# Substitutions in a minibinder against an AraC effector-binding domain

The surface covered by the binder combines helices, strands and loops of the target, an AraC effector-binding domain-containing protein from Bacteroidota. It has a largely hydrophobic and aromatic centre and a rim carrying several charges. All structures and outcomes reported here are predictions of a structural model, and none has been checked by experiment.

Target sequence: MYTSIEIKELPQTNWAFITHIGVEGLEKSYGKLLQWAIPKGLVNDNLKLGRIYHDSFKFTEPDKVRMSVCLMLSEPVATQGEIGLVSIPNGKHIVGRYEIAPHDFGKSWQSLFIWMNEKGYKKADQNPFEIMHNDFNEHPEKKCIVDFCIPIL

Starting binder, 74 residues: SAWYDGFSPKVQKVIRELFDEIEESTRGKSTKVQLLAKFGLKLEIQVLSMFDEEVQVRILRRAIRKLRRERRRQ

The predicted pose of the binder on its target:
Amino acid sequence: MYTSIEIKELPQTNWAFITHIGVEGLEKSYGKLLQWAIPKGLVNDNLKLGRIYHDSFKFTEPDKVRMSVCLMLSEPVATQGEIGLVSIPNGKHIVGRYEIAPHDFGKSWQSLFIWMNEKGYKKADQNPFEIMHNDFNEHPEKKCIVDFCIPIL
Amino acid sequence: SAWYDGFSPKVQKVIRELFDEIEESTRGKSTKVQLLAKFGLKLEIQVLSMFDEEVQVRILRRAIRKLRRERRRQ
């Protein structure tokens, strides 16, 4: 399931984002983000997509869960309209590296939070997020290589 | 094997139907538009795994109906 779980001091990162409410229509928000990014040269072989989770999916209805679909930037860029710019602050995180099929995302996130609680770590106020390192369709076993990140105290 | 093989057989069927519907709704548009639509939905399906089968099917079927409605307006 996971390749490693580590406590890391992560540097500050900058993300272009669109916040989306509910699960339905998420593909359109990704479409808007990527169509904005393409003429700026931001969709290339080093592209890293991400998601920031503003609500617990365990306790929030599918039509009301809030998340931001994100593109990691090497440096801040001008944004407009629905596209925003957010800075994820530097800090201590639990970083779980997962090599998983798309259907395993939910249980993998749950297992990481269980691991955090069993080890006695306390979640900080900042939102958990993920960093996607590949296109899973191109992976030989159709697996996502992803970091699940939980900011901790 | 297909990337959605780990979902239930019921969900797999609806995923296939939705991708067929996306292909129909993007017919005649640029290759870039077609690829972005399919890519975005694959990312949505990762999030759907956070909910049970009933929710997955409901959300996917709602998306199919919306695409059919949008196509009829054009």

Binder helix 2 lies across the centre, which includes target L26, Y30, R51, Y53, F57, M67 and F105. Helix 3 runs along target E24, K28 and P62, while the binder's N-terminal loop reaches target P102, H103, F136 and K142. Each trial makes one substitution in the template, meaning the best design so far, and is compared with it. Substituted positions always belong to the binder.

## Helix 3 and the N-terminal loop

In trial 1, E70I in helix 3 is predicted to be neutral. E70 forms a salt bridge with target K28, whereas isoleucine makes no consistent contact with the target. The ion pair therefore seems to contribute little, as is common where water competes for both charges. The template keeps E70.

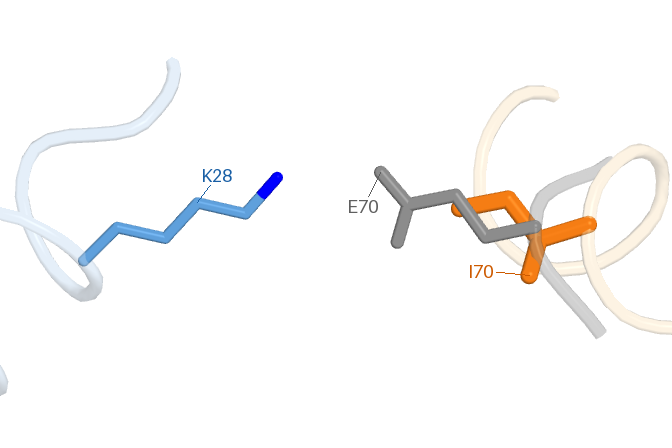
E70I beside target K28, with the old side chain in gray, the new one in orange and target residues in blue. These views use one predicted model apiece and draw its polar contacts as dashes; the text counts only contacts that most of the models share.

Trial 2 introduces G6K in the N-terminal loop, and predicted binding is reduced. Glycine only grazes target H103. Lysine lies against H103, makes a backbone hydrogen bond with it and forms a salt bridge with target D104. Elsewhere, binder S49 loses its hydrogen bond to the target F105 backbone, and binder F39 loses contact with target L34. The local gains may come at the cost of how helix 2 is seated. G6 stays.

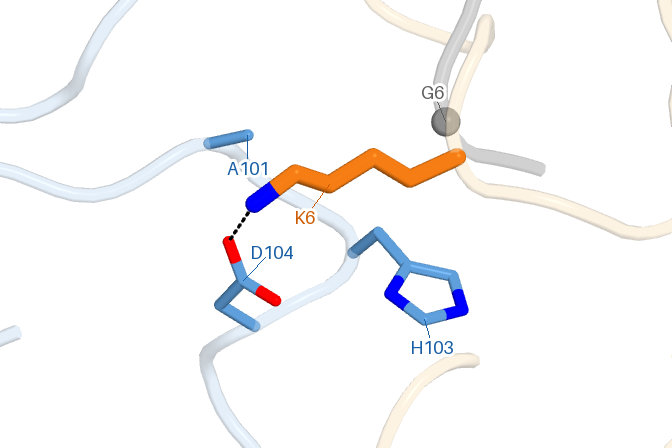
G6K with target A101, H103 and D104.

With I59V in helix 3, trial 3 leaves predicted binding unchanged. Both isoleucine and valine rest against target E24, so this contact apparently does not need the extra carbon. I59 is retained.

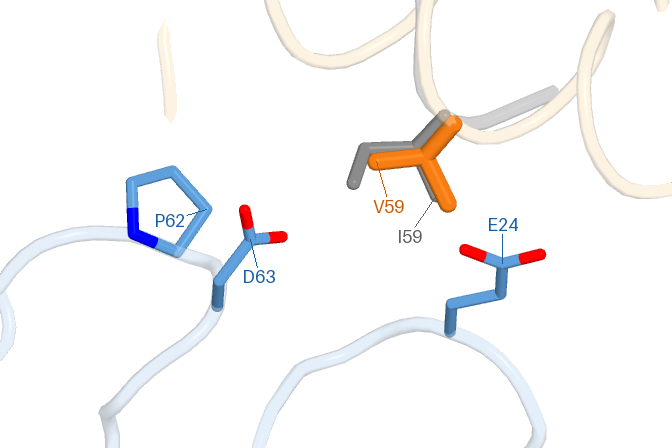
I59V with target E24, P62 and D63.

## The middle of helix 2

Trial 4 tests G40L, which is predicted to be beneficial. Glycine makes only marginal contact with target E27 and Y30, while leucine settles against E27. Binder L41 also gains contact with E27, and binder E44 forms a hydrogen bond to the target G25 backbone. In exchange, binder K32 parts from target I38, and binder L36 and F39 from target L34. Leucine plausibly covers the nonpolar stem of E27, and it also supports a helix better than glycine does. The G40L design becomes the template.

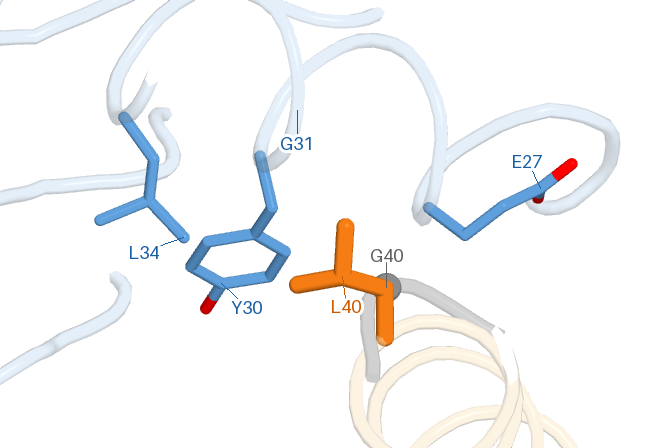
G40L with target E27, Y30, G31 and L34.

At the same position, L40H in trial 5 is predicted to be strongly deleterious. Histidine still touches target E27, but binder L41 no longer does. Binder F39 moves from target L49 to N137, and binder W3 leaves target K142 as it and G6 gain backbone hydrogen bonds to target H103. A flat, polar ring may fit here less well than leucine and shift the binder, although the contacts do not fully explain so large a loss. L40 is kept.

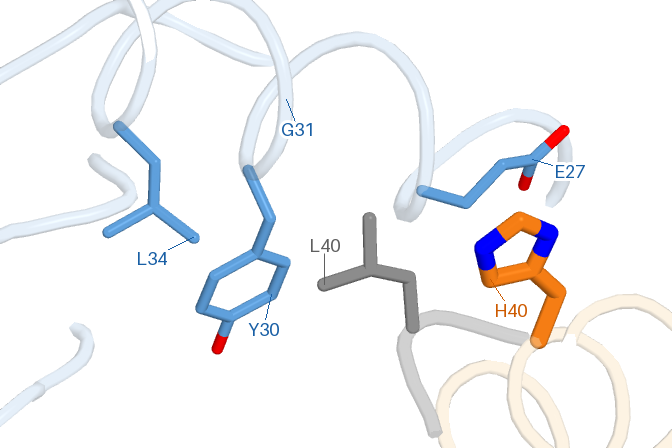
L40H with target E27, Y30, G31 and L34.

In trial 6, E44A improves predicted binding. Glutamate contacts target L26 and hydrogen bonds to the G25 backbone, but it also places a negative charge near target E27. Alanine keeps the L26 contact while giving up both the hydrogen bond and the charge. Binder L40 now reaches target Y30 and binder K66 touches target K28, though binder V47 loses target V23. Relief of repulsion and the fit of a small side chain probably outweigh the lost bond. E44A joins G40L in the template.

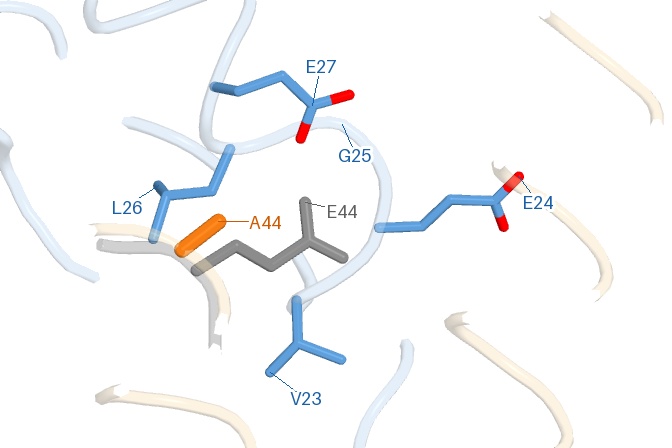
E44A with target V23, E24, G25, L26 and E27.

Trial 7 makes Q46Y, and predicted binding is greatly reduced. Glutamine hydrogen bonds to target R51 and lies against P102 and F105. Tyrosine preserves these interactions, adds a hydrogen bond to target E130, and makes close contact with R51 and M132. The contacts alone do not account for the outcome. One possibility is that the rigid ring crowds a site that accommodates glutamine comfortably. Q46 remains.

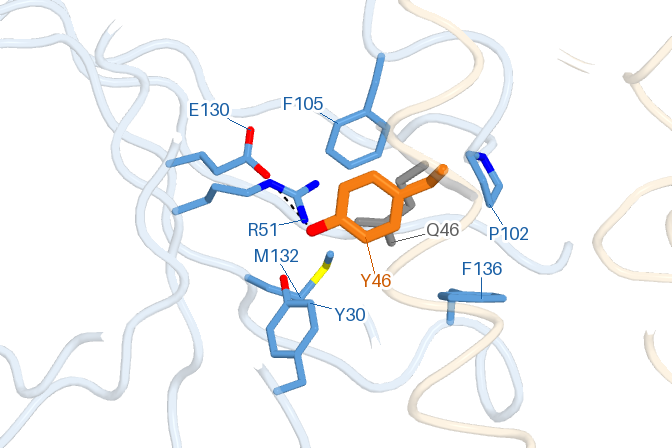
Q46Y with target Y30, R51, P102, F105, E130, M132 and F136.

## Around the rim of the interface

K66R in helix 3, the substitution in trial 8, is predicted to be neutral. Lysine touches target K28 despite their shared positive charge. Arginine remains near that charge and forms salt bridges with target E24 and E27. These ion pairs bring no net gain, perhaps because they are exposed to solvent. K66 stays in the template.

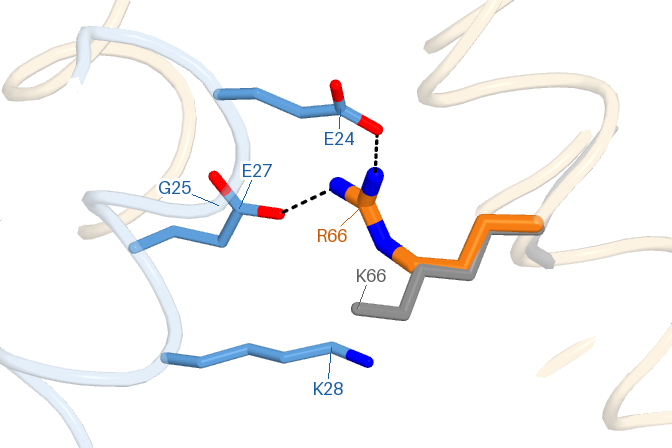
K66R with target E24, G25, E27 and K28.

Predicted binding is unchanged by S49A, near the end of helix 2, in trial 9. Serine hydrogen bonds to the backbone of target P102, F105 and G106 and touches H103. Alanine retains only the H103 contact, while binder M50 gains contact with F105. The hydroxyl's bonds may do little more than repay the cost of removing it from water. S49 is retained.

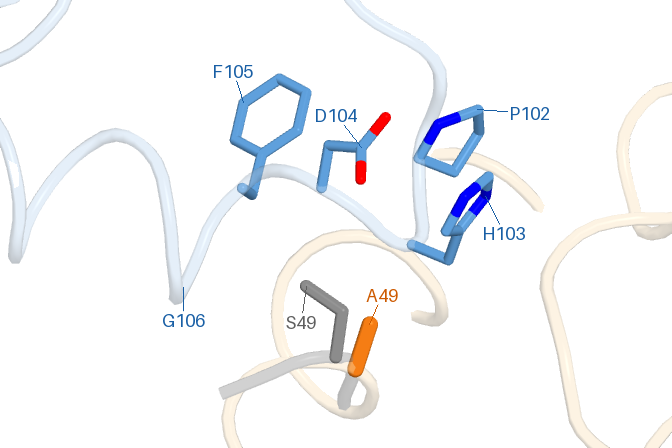
S49A with target P102, H103, D104, F105 and G106.

Trial 10 places R58Q in helix 3, with a neutral predicted effect. Arginine just brushes target P62, and glutamine has no persistent partner on the target. The position appears too peripheral for this change to matter, and R58 is kept.

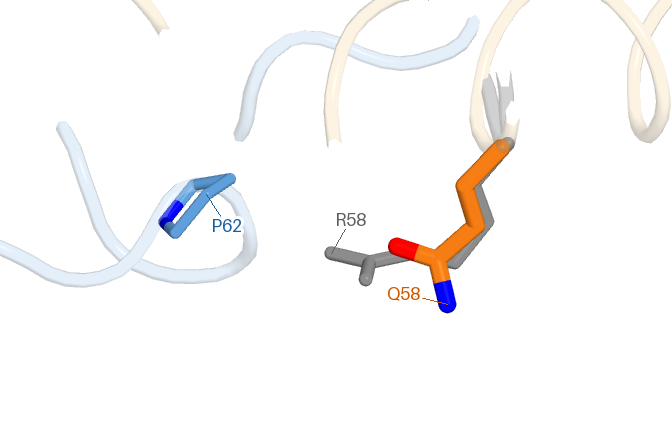
R58Q beside target P62.

In trial 11, W3R in the N-terminal loop leaves predicted binding about the same. Tryptophan rests against target P102 and K142. Arginine keeps the K142 contact and makes a backbone hydrogen bond to target H103, while binder Y4 takes up contact with P102. Further away, binder L48 and I59 lose target V23. The loop seems able to rearrange and compensate for the missing aromatic ring. The template keeps W3.

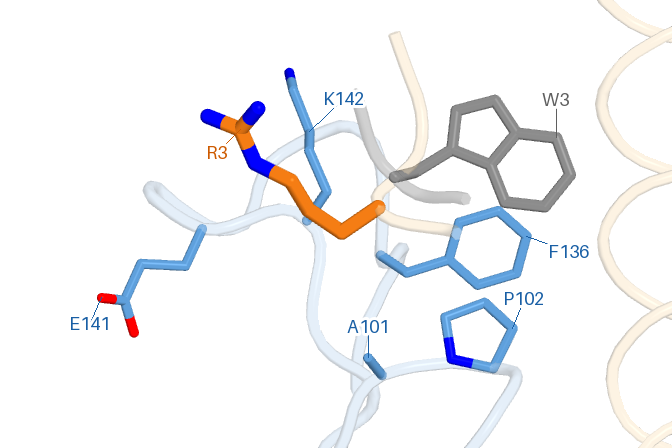
W3R with target A101, P102, F136, E141 and K142.

L41A in helix 2 is predicted to be neutral in trial 12. Leucine lies against target E27, which alanine scarcely reaches. Meanwhile, binder L43 gains contact with target F136 and binder K66 pairs with target E24. Either these shifts compensate or the L41 contact contributes little. L41 is left in place.

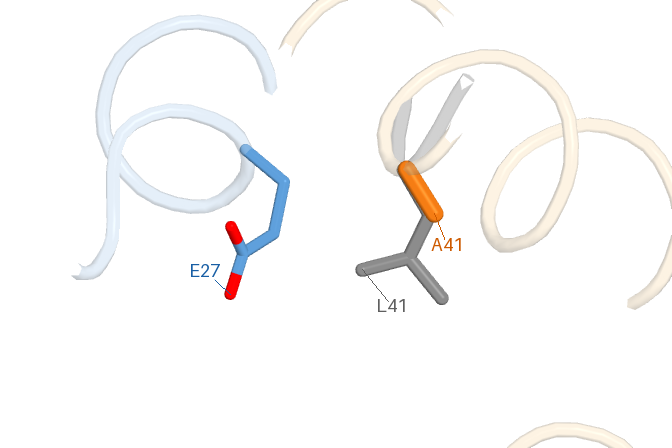
L41A beside target E27.

Trial 13 reverses a charge in helix 3 with K66E, and predicted binding is unchanged. The unfavorable pairing of lysine with target K28 becomes a salt bridge. Together with K66R and E70I, this suggests that charge matching around K28 has little influence. K66 again stays.

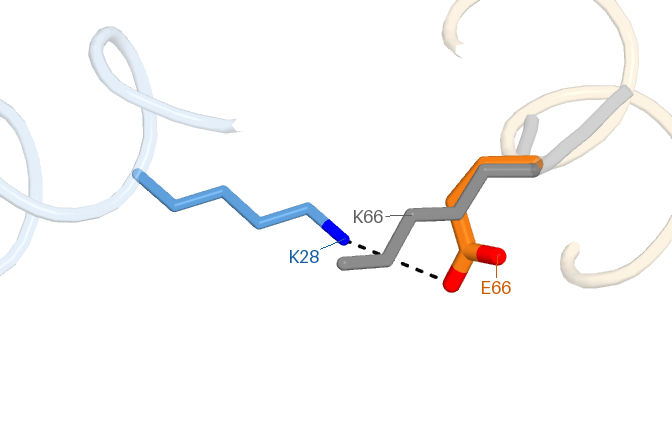
K66E beside target K28.

## The V23–L26 stretch and the R51 site of the target

In trial 14, A44Y in helix 2 is predicted to be strongly deleterious. Alanine sits against target L26, whereas tyrosine loses that contact and meets V23 instead. Binder L43 also parts from target M132, I59 from target E24, and K66 from target K28. The ring probably cannot fit where the methyl group sits and disturbs both helices. Alanine ranks above both glutamate and tyrosine here, consistent with a tight site, and is retained.

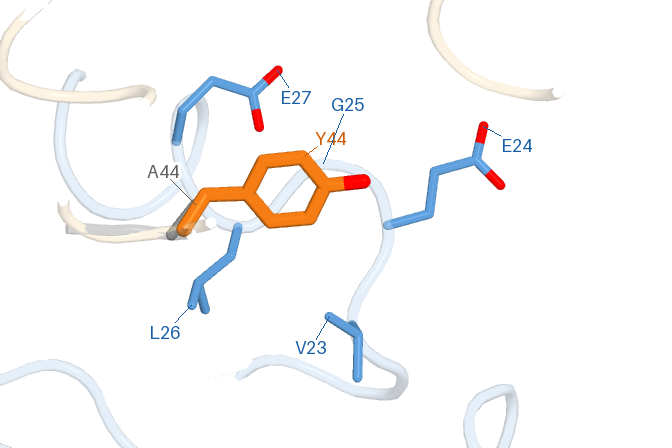
A44Y with target V23, E24, G25, L26 and E27.

For R62S in helix 3, trial 15 gives a neutral prediction. Arginine lies along target E24 and forms a salt bridge with it, while serine offers a hydrogen bond. Binder K66 leaves target K28 to form its own salt bridge with E24, which may make up for the lost one. R62 is kept.

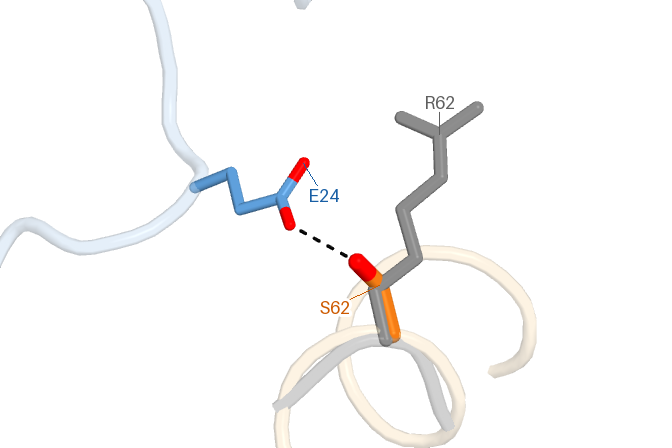
R62S beside target E24.

Trial 16 introduces Q46R in helix 2, and predicted binding is reduced. Arginine maintains the contacts with target P102 and F105, but replaces glutamine's hydrogen bond to target R51 with a neighbouring positive charge. Binder S49 also loses its bond to the target P102 backbone, and binder F39 and I59 lose target L49 and E24, respectively. Repulsion probably contributes, but since uncharged tyrosine fares worse still, size and shape are likely to matter too. Q46 is retained.

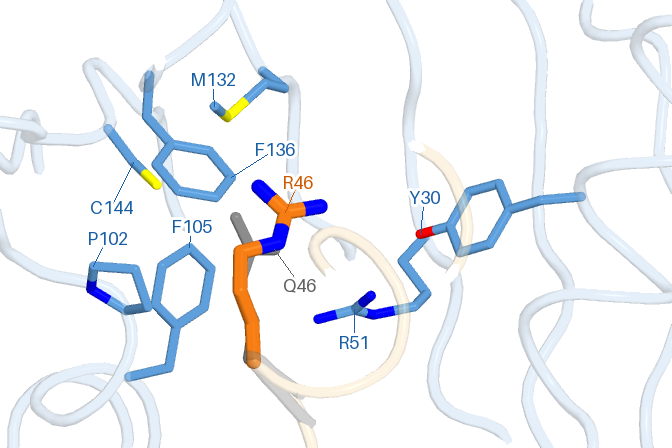
Q46R with target Y30, R51, P102, F105, M132, F136 and C144.

## The complete interface

The best design overall carries G40L and E44A. Its predicted binding is greatly improved over that of the starting binder, and its interface is modelled with confidence.

Final binder: SAWYDGFSPKVQKVIRELFDEIEESTRGKSTKVQLLAKFLLKLAIQVLSMFDEEVQVRILRRAIRKLRRERRRQ

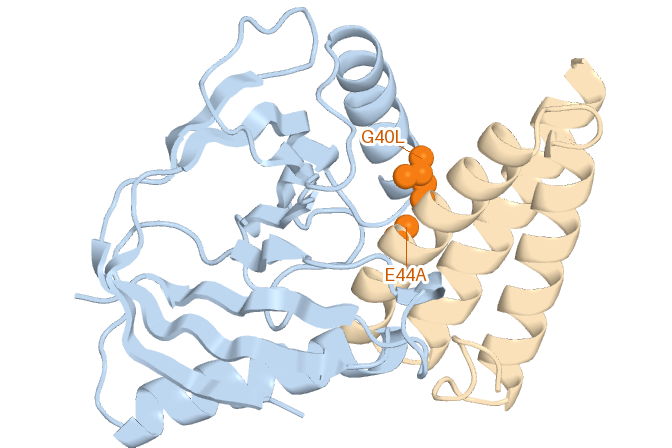
The final complex, with the target in pale blue, the binder in pale orange and the side chains that differ from the start as orange spheres.

In the model, helix 2 and the adjoining loop carry the interface. Binder L43 contacts target Y30 and M132, V47 meets target L26, R51, F57 and M67, M50 meets target Y53 and F57, and F51 covers target V23, F57, P62 and V65. Binder F39 and L48 extend this hydrophobic face, and K42 hydrogen bonds to target N137. None of these positions is varied, so their importance is inferred from contacts alone.

Among the positions tested, the predictions favor an aliphatic side chain such as leucine at 40, against target E27 and Y30, over glycine or histidine. At 44 they favor a small, uncharged residue such as alanine against target L26, and disfavor both an acid near E27 and a bulky ring. At 46 they favor glutamine, a neutral hydrogen-bonding partner for target R51, over the larger tyrosine and arginine. Glycine is preferred to lysine at 6.

Positions 3, 41, 49, 58, 59, 62, 66 and 70 tolerate the substitutions tried, and extra salt bridges at the rim bring no predicted gain. The predictions thus favor a close fit of size and polarity along the middle of helix 2 over simply adding contacts.